# Fitting a helical minibinder to an ASCH domain

How do you cover a patch of greasy side chains when it is ringed by charges? That is the problem posed by this site on an ASCH domain-containing protein from Fibrobacter, where aromatic rings and leucines lie among lysines and acidic residues, across both helices and strands.

The target sequence: MQGKPSHYFVIRSPYVQLVLTGVKTFEWRTNAKMFANKRLAVAVSKSRAHEDDLQNDIAKWEKLWSKFLKKATAKDRETALAKLKRNRAKAEKLFDKTNGCGMIIGEIVTGDVATYEGLLGVPVLEFKLWPESEWMESPGGLGVRHMPERTGE

The starting binder, 94 residues long: ARDGERVRLSERQVDRLMALFPSTFEVAERSGSSERVIEAIADSYAGVRRAGSLAEARRVFDDLQRLVRERGTDAEVSLVDQARRHYESVAAAQ

All structures and binding outcomes here come from computation, and none has been measured in the lab.

The binder's helix 1 runs across the site, with helix 2 beside the target's helices and helix 4 against its strands. Each design edits the best one so far, the incumbent.

## 1. V68L

Binder V68, in helix 3, makes no lasting contact with the target. Leucine here is predicted to improve binding, and V68L is carried forward. It has no steady target partner either, so direct contacts do not explain the gain. Better packing within the binder is one possibility.

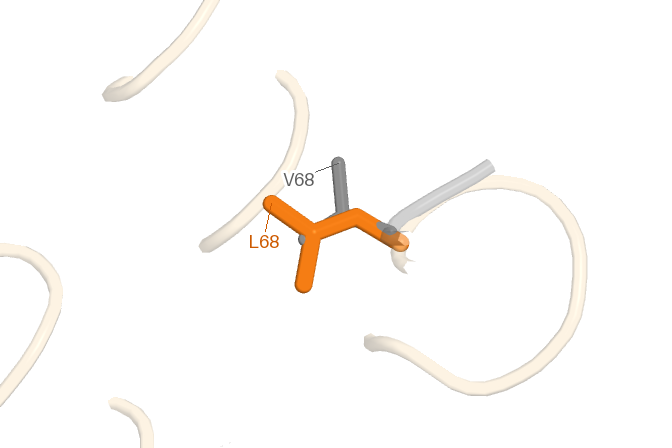
V68L, with the old side chain gray and the new one orange; target residues, blue in close-ups, are too distant to appear here. Each close-up shows one of several predicted models, with close polar atoms joined by dashes; the text goes by what most predictions agree on, which may be fewer bonds.

## 2. D43W

In helix 2, D43 forms a salt bridge with the target's K71. With tryptophan, predicted binding is far weaker, and the binder can no longer be placed reliably. Losing the charge pair may contribute, but the bulky ring may also simply not fit.

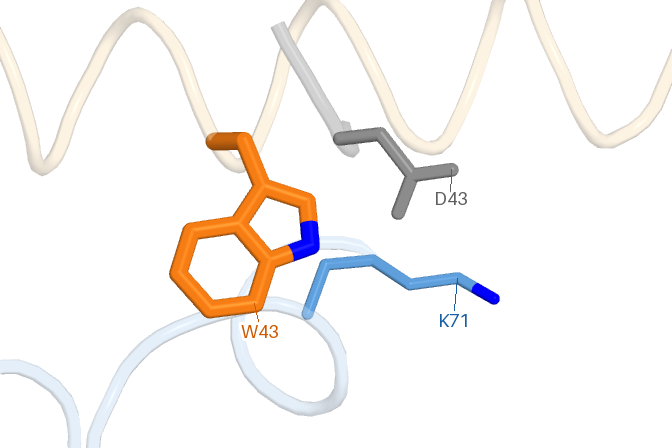
D43W beside target K71.

## 3. F25W

F25, in helix 1, rests against target L64, K67 and F68. The larger aromatic is disfavored by the calculation. Tryptophan reaches the same residues, so the contacts offer no clear cause; perhaps phenylalanine better matches the shape of this surface.

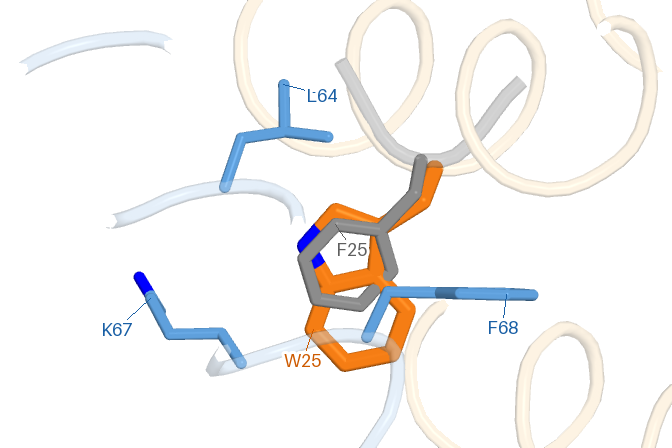
F25W with target L64, K67 and F68.

## 4. A19G

Helix 1's A19 only grazes target T25, V124 and L125. Without its methyl group, the modelled interface deteriorates sharply. Glycine's backbone hydrogen-bonds to T25, but binder E26 and S31 lose their hydrogen bonds to target W28 and Y116. Glycine's flexibility plausibly unsettles the helix that carries them.

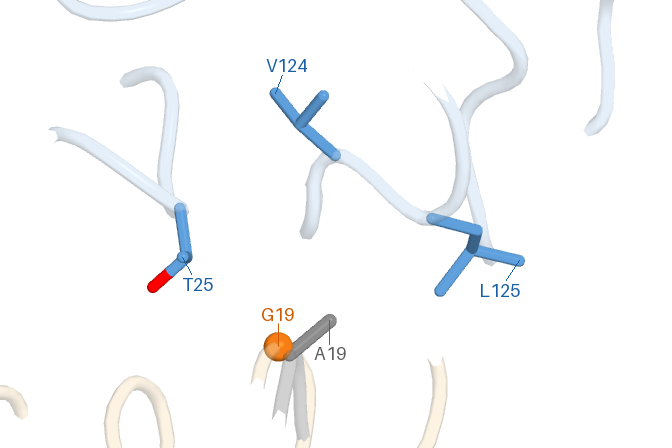
A19G near target T25, V124 and L125.

## 5. R16N

R16, also in helix 1, lies against target L125 and pairs with the charge of E126. Asparagine is predicted to impair binding severely. It touches target E126 and F127 and hydrogen-bonds to the F127 backbone, but the salt bridge is gone, and binder S23 and E26 lose hydrogen bonds too. Arginine's reach and charge probably help keep the helix in position.

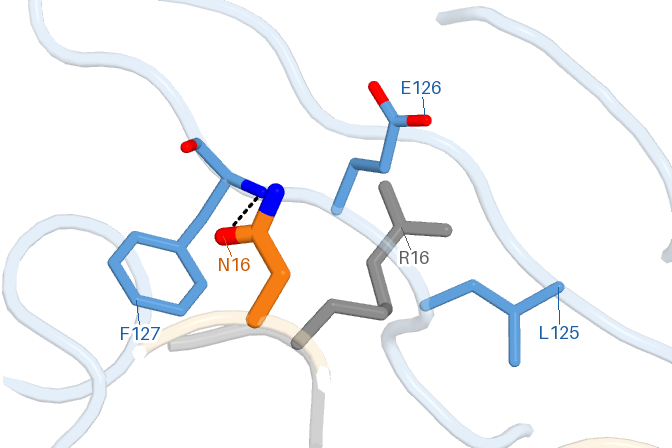
R16N with target L125, E126 and F127, the old binder overlaid on the new pose.

## 6. E26A + R30E + V60I

In helix 1, E26 hydrogen-bonds to target W28 and touches W61 and L64, while R30 leans on W28. Helix 3's V60 has no steady target contact. Predicted binding is stronger, and all three edits join the incumbent.

A26 gives up the hydrogen bond but still meets W61 and L64. E30 forms a salt bridge with target K60 and touches L119. Moving the acid away from nonpolar residues and toward a lysine is a likely benefit, though no edit can be credited alone.

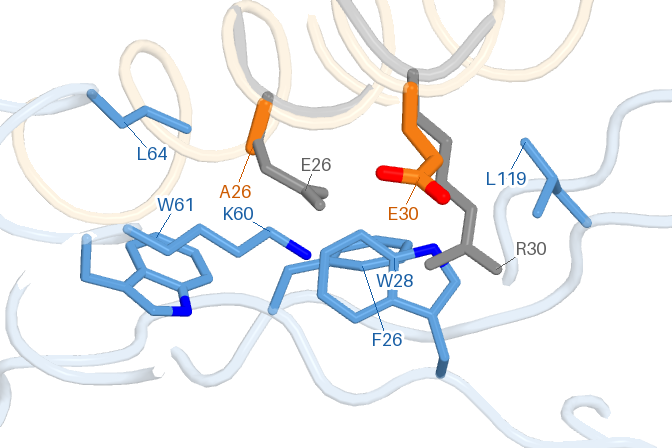
E26A and R30E among target F26, W28, K60, W61, L64 and L119.

## 7. D74G + A75D + Q82L

These positions lie in helix 4. D74 skims target T115, A75 sits against A114 and T115 with a hydrogen bond between backbones, and Q82 hydrogen-bonds to the backbone of target D112. The combination is strongly disfavored by the calculation, which finds no reliable binding arrangement. A charge forced into a snug spot, a loosened helix or a lost hydrogen bond could each be responsible.

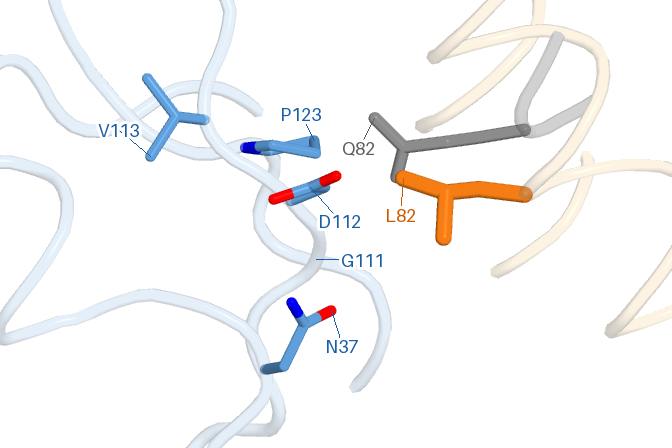
Q82L with target N37, G111, D112, V113 and P123.

## 8. P22M

P22 sits within helix 1, touching target W65 and F68. With methionine the modelled interface improves, giving a new incumbent. M22 keeps both partners and adds target T25, W61 and L64, while binder E35 gains a salt bridge to target K67. The longer side chain probably fills this hydrophobic patch more completely, and removing proline may also steady the helix.

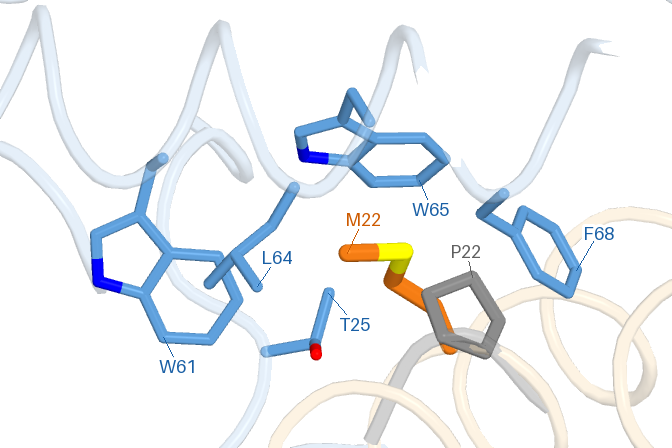
P22M amid target T25, W61, L64, W65 and F68.

## 9. D43I + Y45F + R85L

On helix 2, D43 pairs with target K71 and Y45 contacts target F68; on helix 4, R85 brushes target D112. Predicted binding is essentially unchanged, so the incumbent stays. I43 still lies against K71 and F45 against F68, while L85 has no steady partner. The salt bridge at 43 looks dispensable here, which points to bulk as tryptophan's earlier problem.

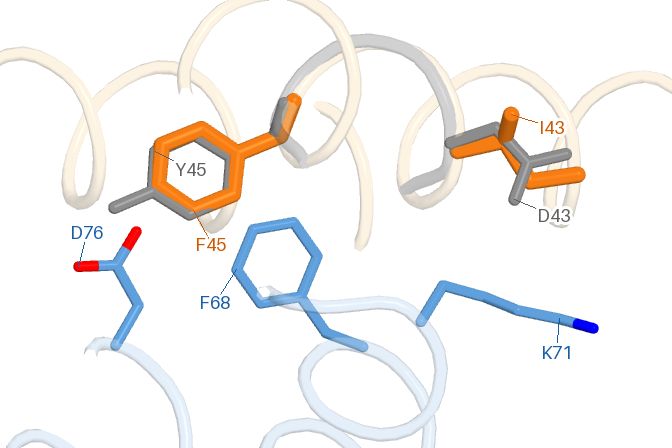
Y45F and D43I with target F68, K71 and D76.

## 10. S31R

Helix 1's S31 touches target Y116. Arginine is neither favored nor disfavored by the calculation and is not kept. It meets the same ring and finds no salt bridge, so its length and charge seem to add little.

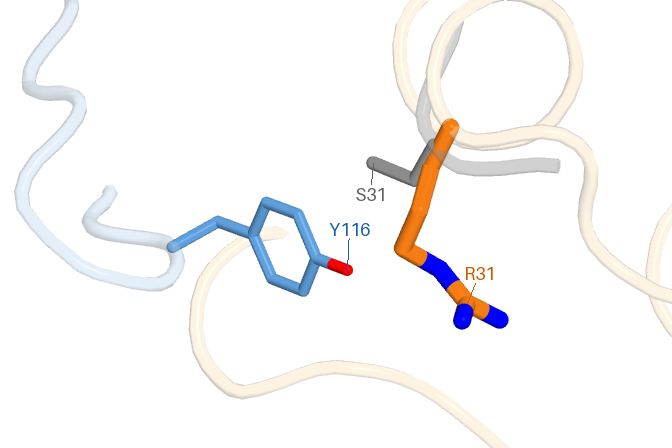
S31R next to target Y116.

## 11. E29N + A46I + S78R

E29 (helix 1) touches target L64 and forms a salt bridge with K67. A46 (helix 2) grazes target K71 and A72, and S78 (helix 4) hydrogen-bonds to the backbone of target V113. Together the edits are predicted to impair binding.

N29 hydrogen-bonds to K67, I46 settles against K71 and A72, and R78 pairs with target D112. However, the salt bridges from binder positions 11, 29 and 49 vanish, as does the bond to V113. Those losses may outweigh the gains.

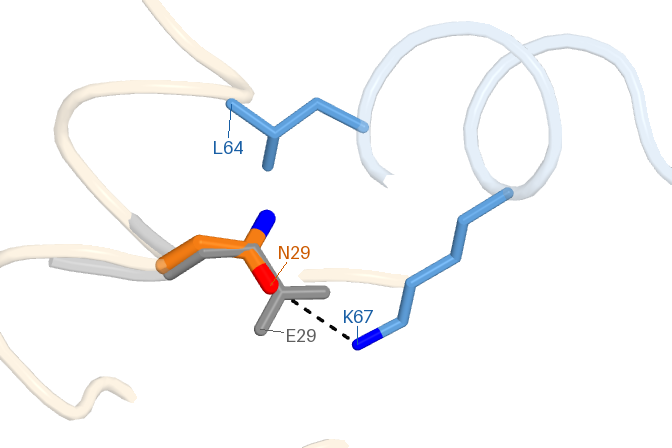
E29N with target L64 and K67.

## 12. E35V + I38V + A46G

Along helix 2, E35 pairs with target K67, I38 just reaches that lysine, and A46 lightly touches target K71 and A72. The modelled interface holds about level, and the incumbent stands. Neither valine keeps a steady target contact, and G46 remains marginal. These positions appear peripheral, although new contacts from binder M18 and Y45 could mask a cost.

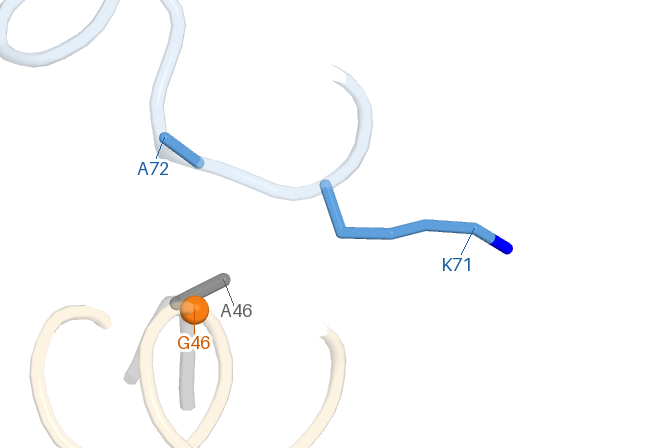
A46G near target K71 and A72.

## 13. M22F

Binder M22 nestles among target T25, W61, L64, W65 and F68. Phenylalanine leaves predicted binding about the same, so methionine remains. The ring reaches the same residues, suggesting that this patch accepts hydrophobic bulk in more than one shape.

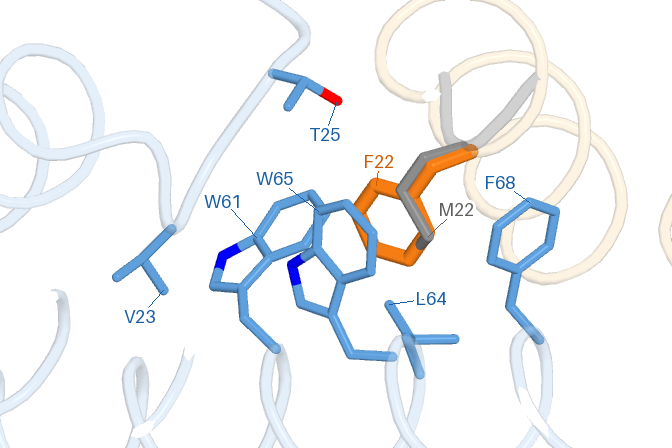
M22F with target V23, T25, W61, L64, W65 and F68.

## 14. R85N

Helix 4's R85 makes only glancing contact with target D112. Predicted binding hardly shifts, and the edit is dropped. Asparagine has no lasting target contact, like leucine before it, so this position probably contributes little.

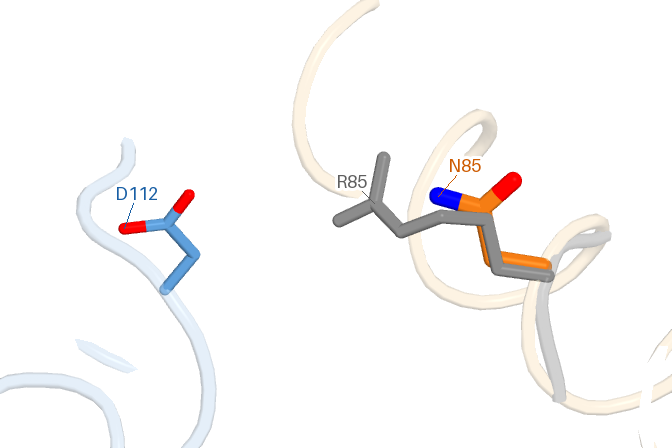
R85N and target D112.

## 15. M18R

M18, in helix 1, rests on target W65 and A80. The calculation shows no clear preference, and M18 stays. Arginine preserves both contacts and adds a salt bridge to target D76, but also approaches the target's positive K83. Attraction and repulsion may roughly cancel.

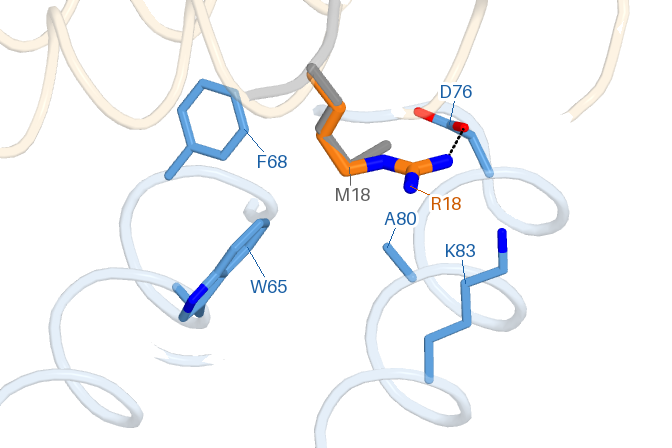
M18R among target W65, F68, D76, A80 and K83.

## 16. A26E + E30R + A42G

Binder A26 touches target W61, E30 contacts target W28 and pairs with K60, and helix 2's A42 sits against target F68. Predicted binding is reduced. E26 reaches W61 and L64, R30 keeps W28 but loses the salt bridge, and G42 scarcely meets F68. This agrees with design 6, whose helix 1 edits are reversed here, though the glycine may share the blame.

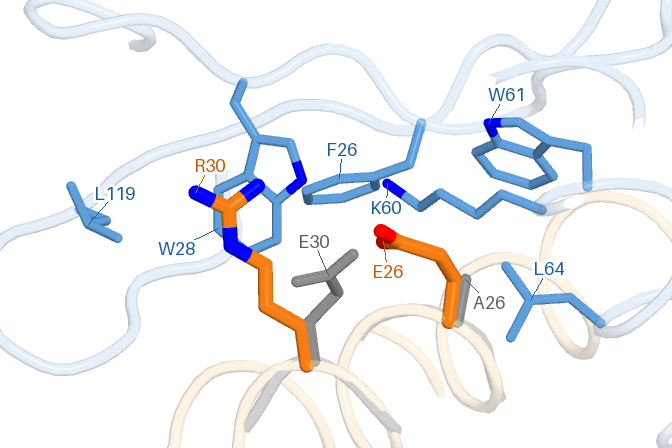
A26E and E30R with target F26, W28, K60, W61, L64 and L119.

## 17. E29D + Q82M + R85K

Binder E29 pairs with target K67, Q82 hydrogen-bonds to the backbone of target D112, and R85 skims that same aspartate. The modelled interface deteriorates. The shorter D29 touches target L64 but loses K67, M82 trades its hydrogen bond for packing against target G111, D112 and P123, and K85 has no steady partner. Since position 85 has tolerated other edits, the lost polar contacts at 29 and 82 are the likelier causes.

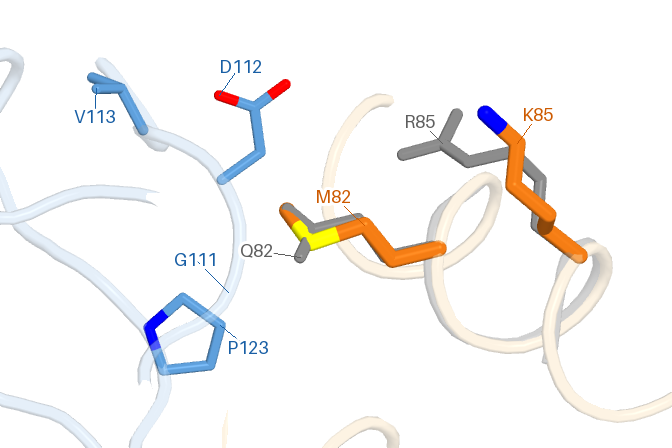
Q82M and R85K with target G111, D112, V113 and P123.

## What this target wants

The best design comes from design 8 and carries V68L + E26A + R30E + V60I + P22M. Its predicted binding is far stronger than the starting binder's, and its interface is modelled with confidence.

Its sequence: ARDGERVRLSERQVDRLMALFMSTFAVAEESGSSERVIEAIADSYAGVRRAGSLAEARRIFDDLQRLLRERGTDAEVSLVDQARRHYESVAAAQ

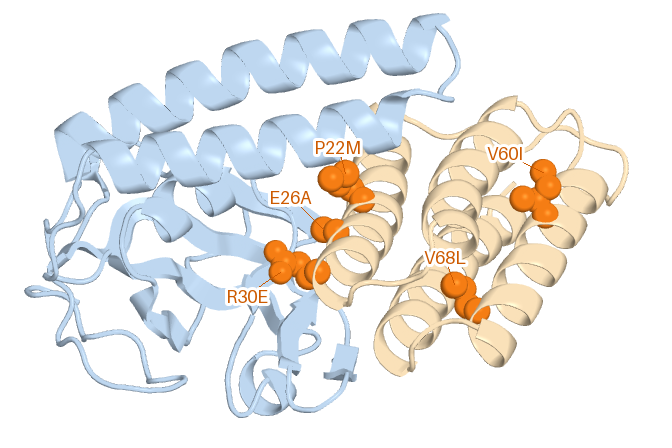
The whole final complex, with the target pale blue, the binder pale orange and side chains that differ from the start as orange spheres.

The predictions favor an interface carried by helix 1, with methionine or phenylalanine at binder position 22 against the target's W61, L64, W65 and F68, and phenylalanine over tryptophan at 25. Around that core they favor charges with enough reach: R16 toward target E126 and, judging from combined edits, E29 toward K67 and E30 toward K60, alongside a small A26.

On helix 4, the calculation prefers keeping A75, S78 and Q82, which hydrogen-bond to the target's backbone, although these were only edited in groups. It also favors leucine at binder position 68, outside the interface. Positions 18, 31 and 85 appear more forgiving.

The predictions argue against glycine at 19, tryptophan at 43, and shortening side chains at 16 or 29 so that their salt bridges break, even when new contacts appear in exchange.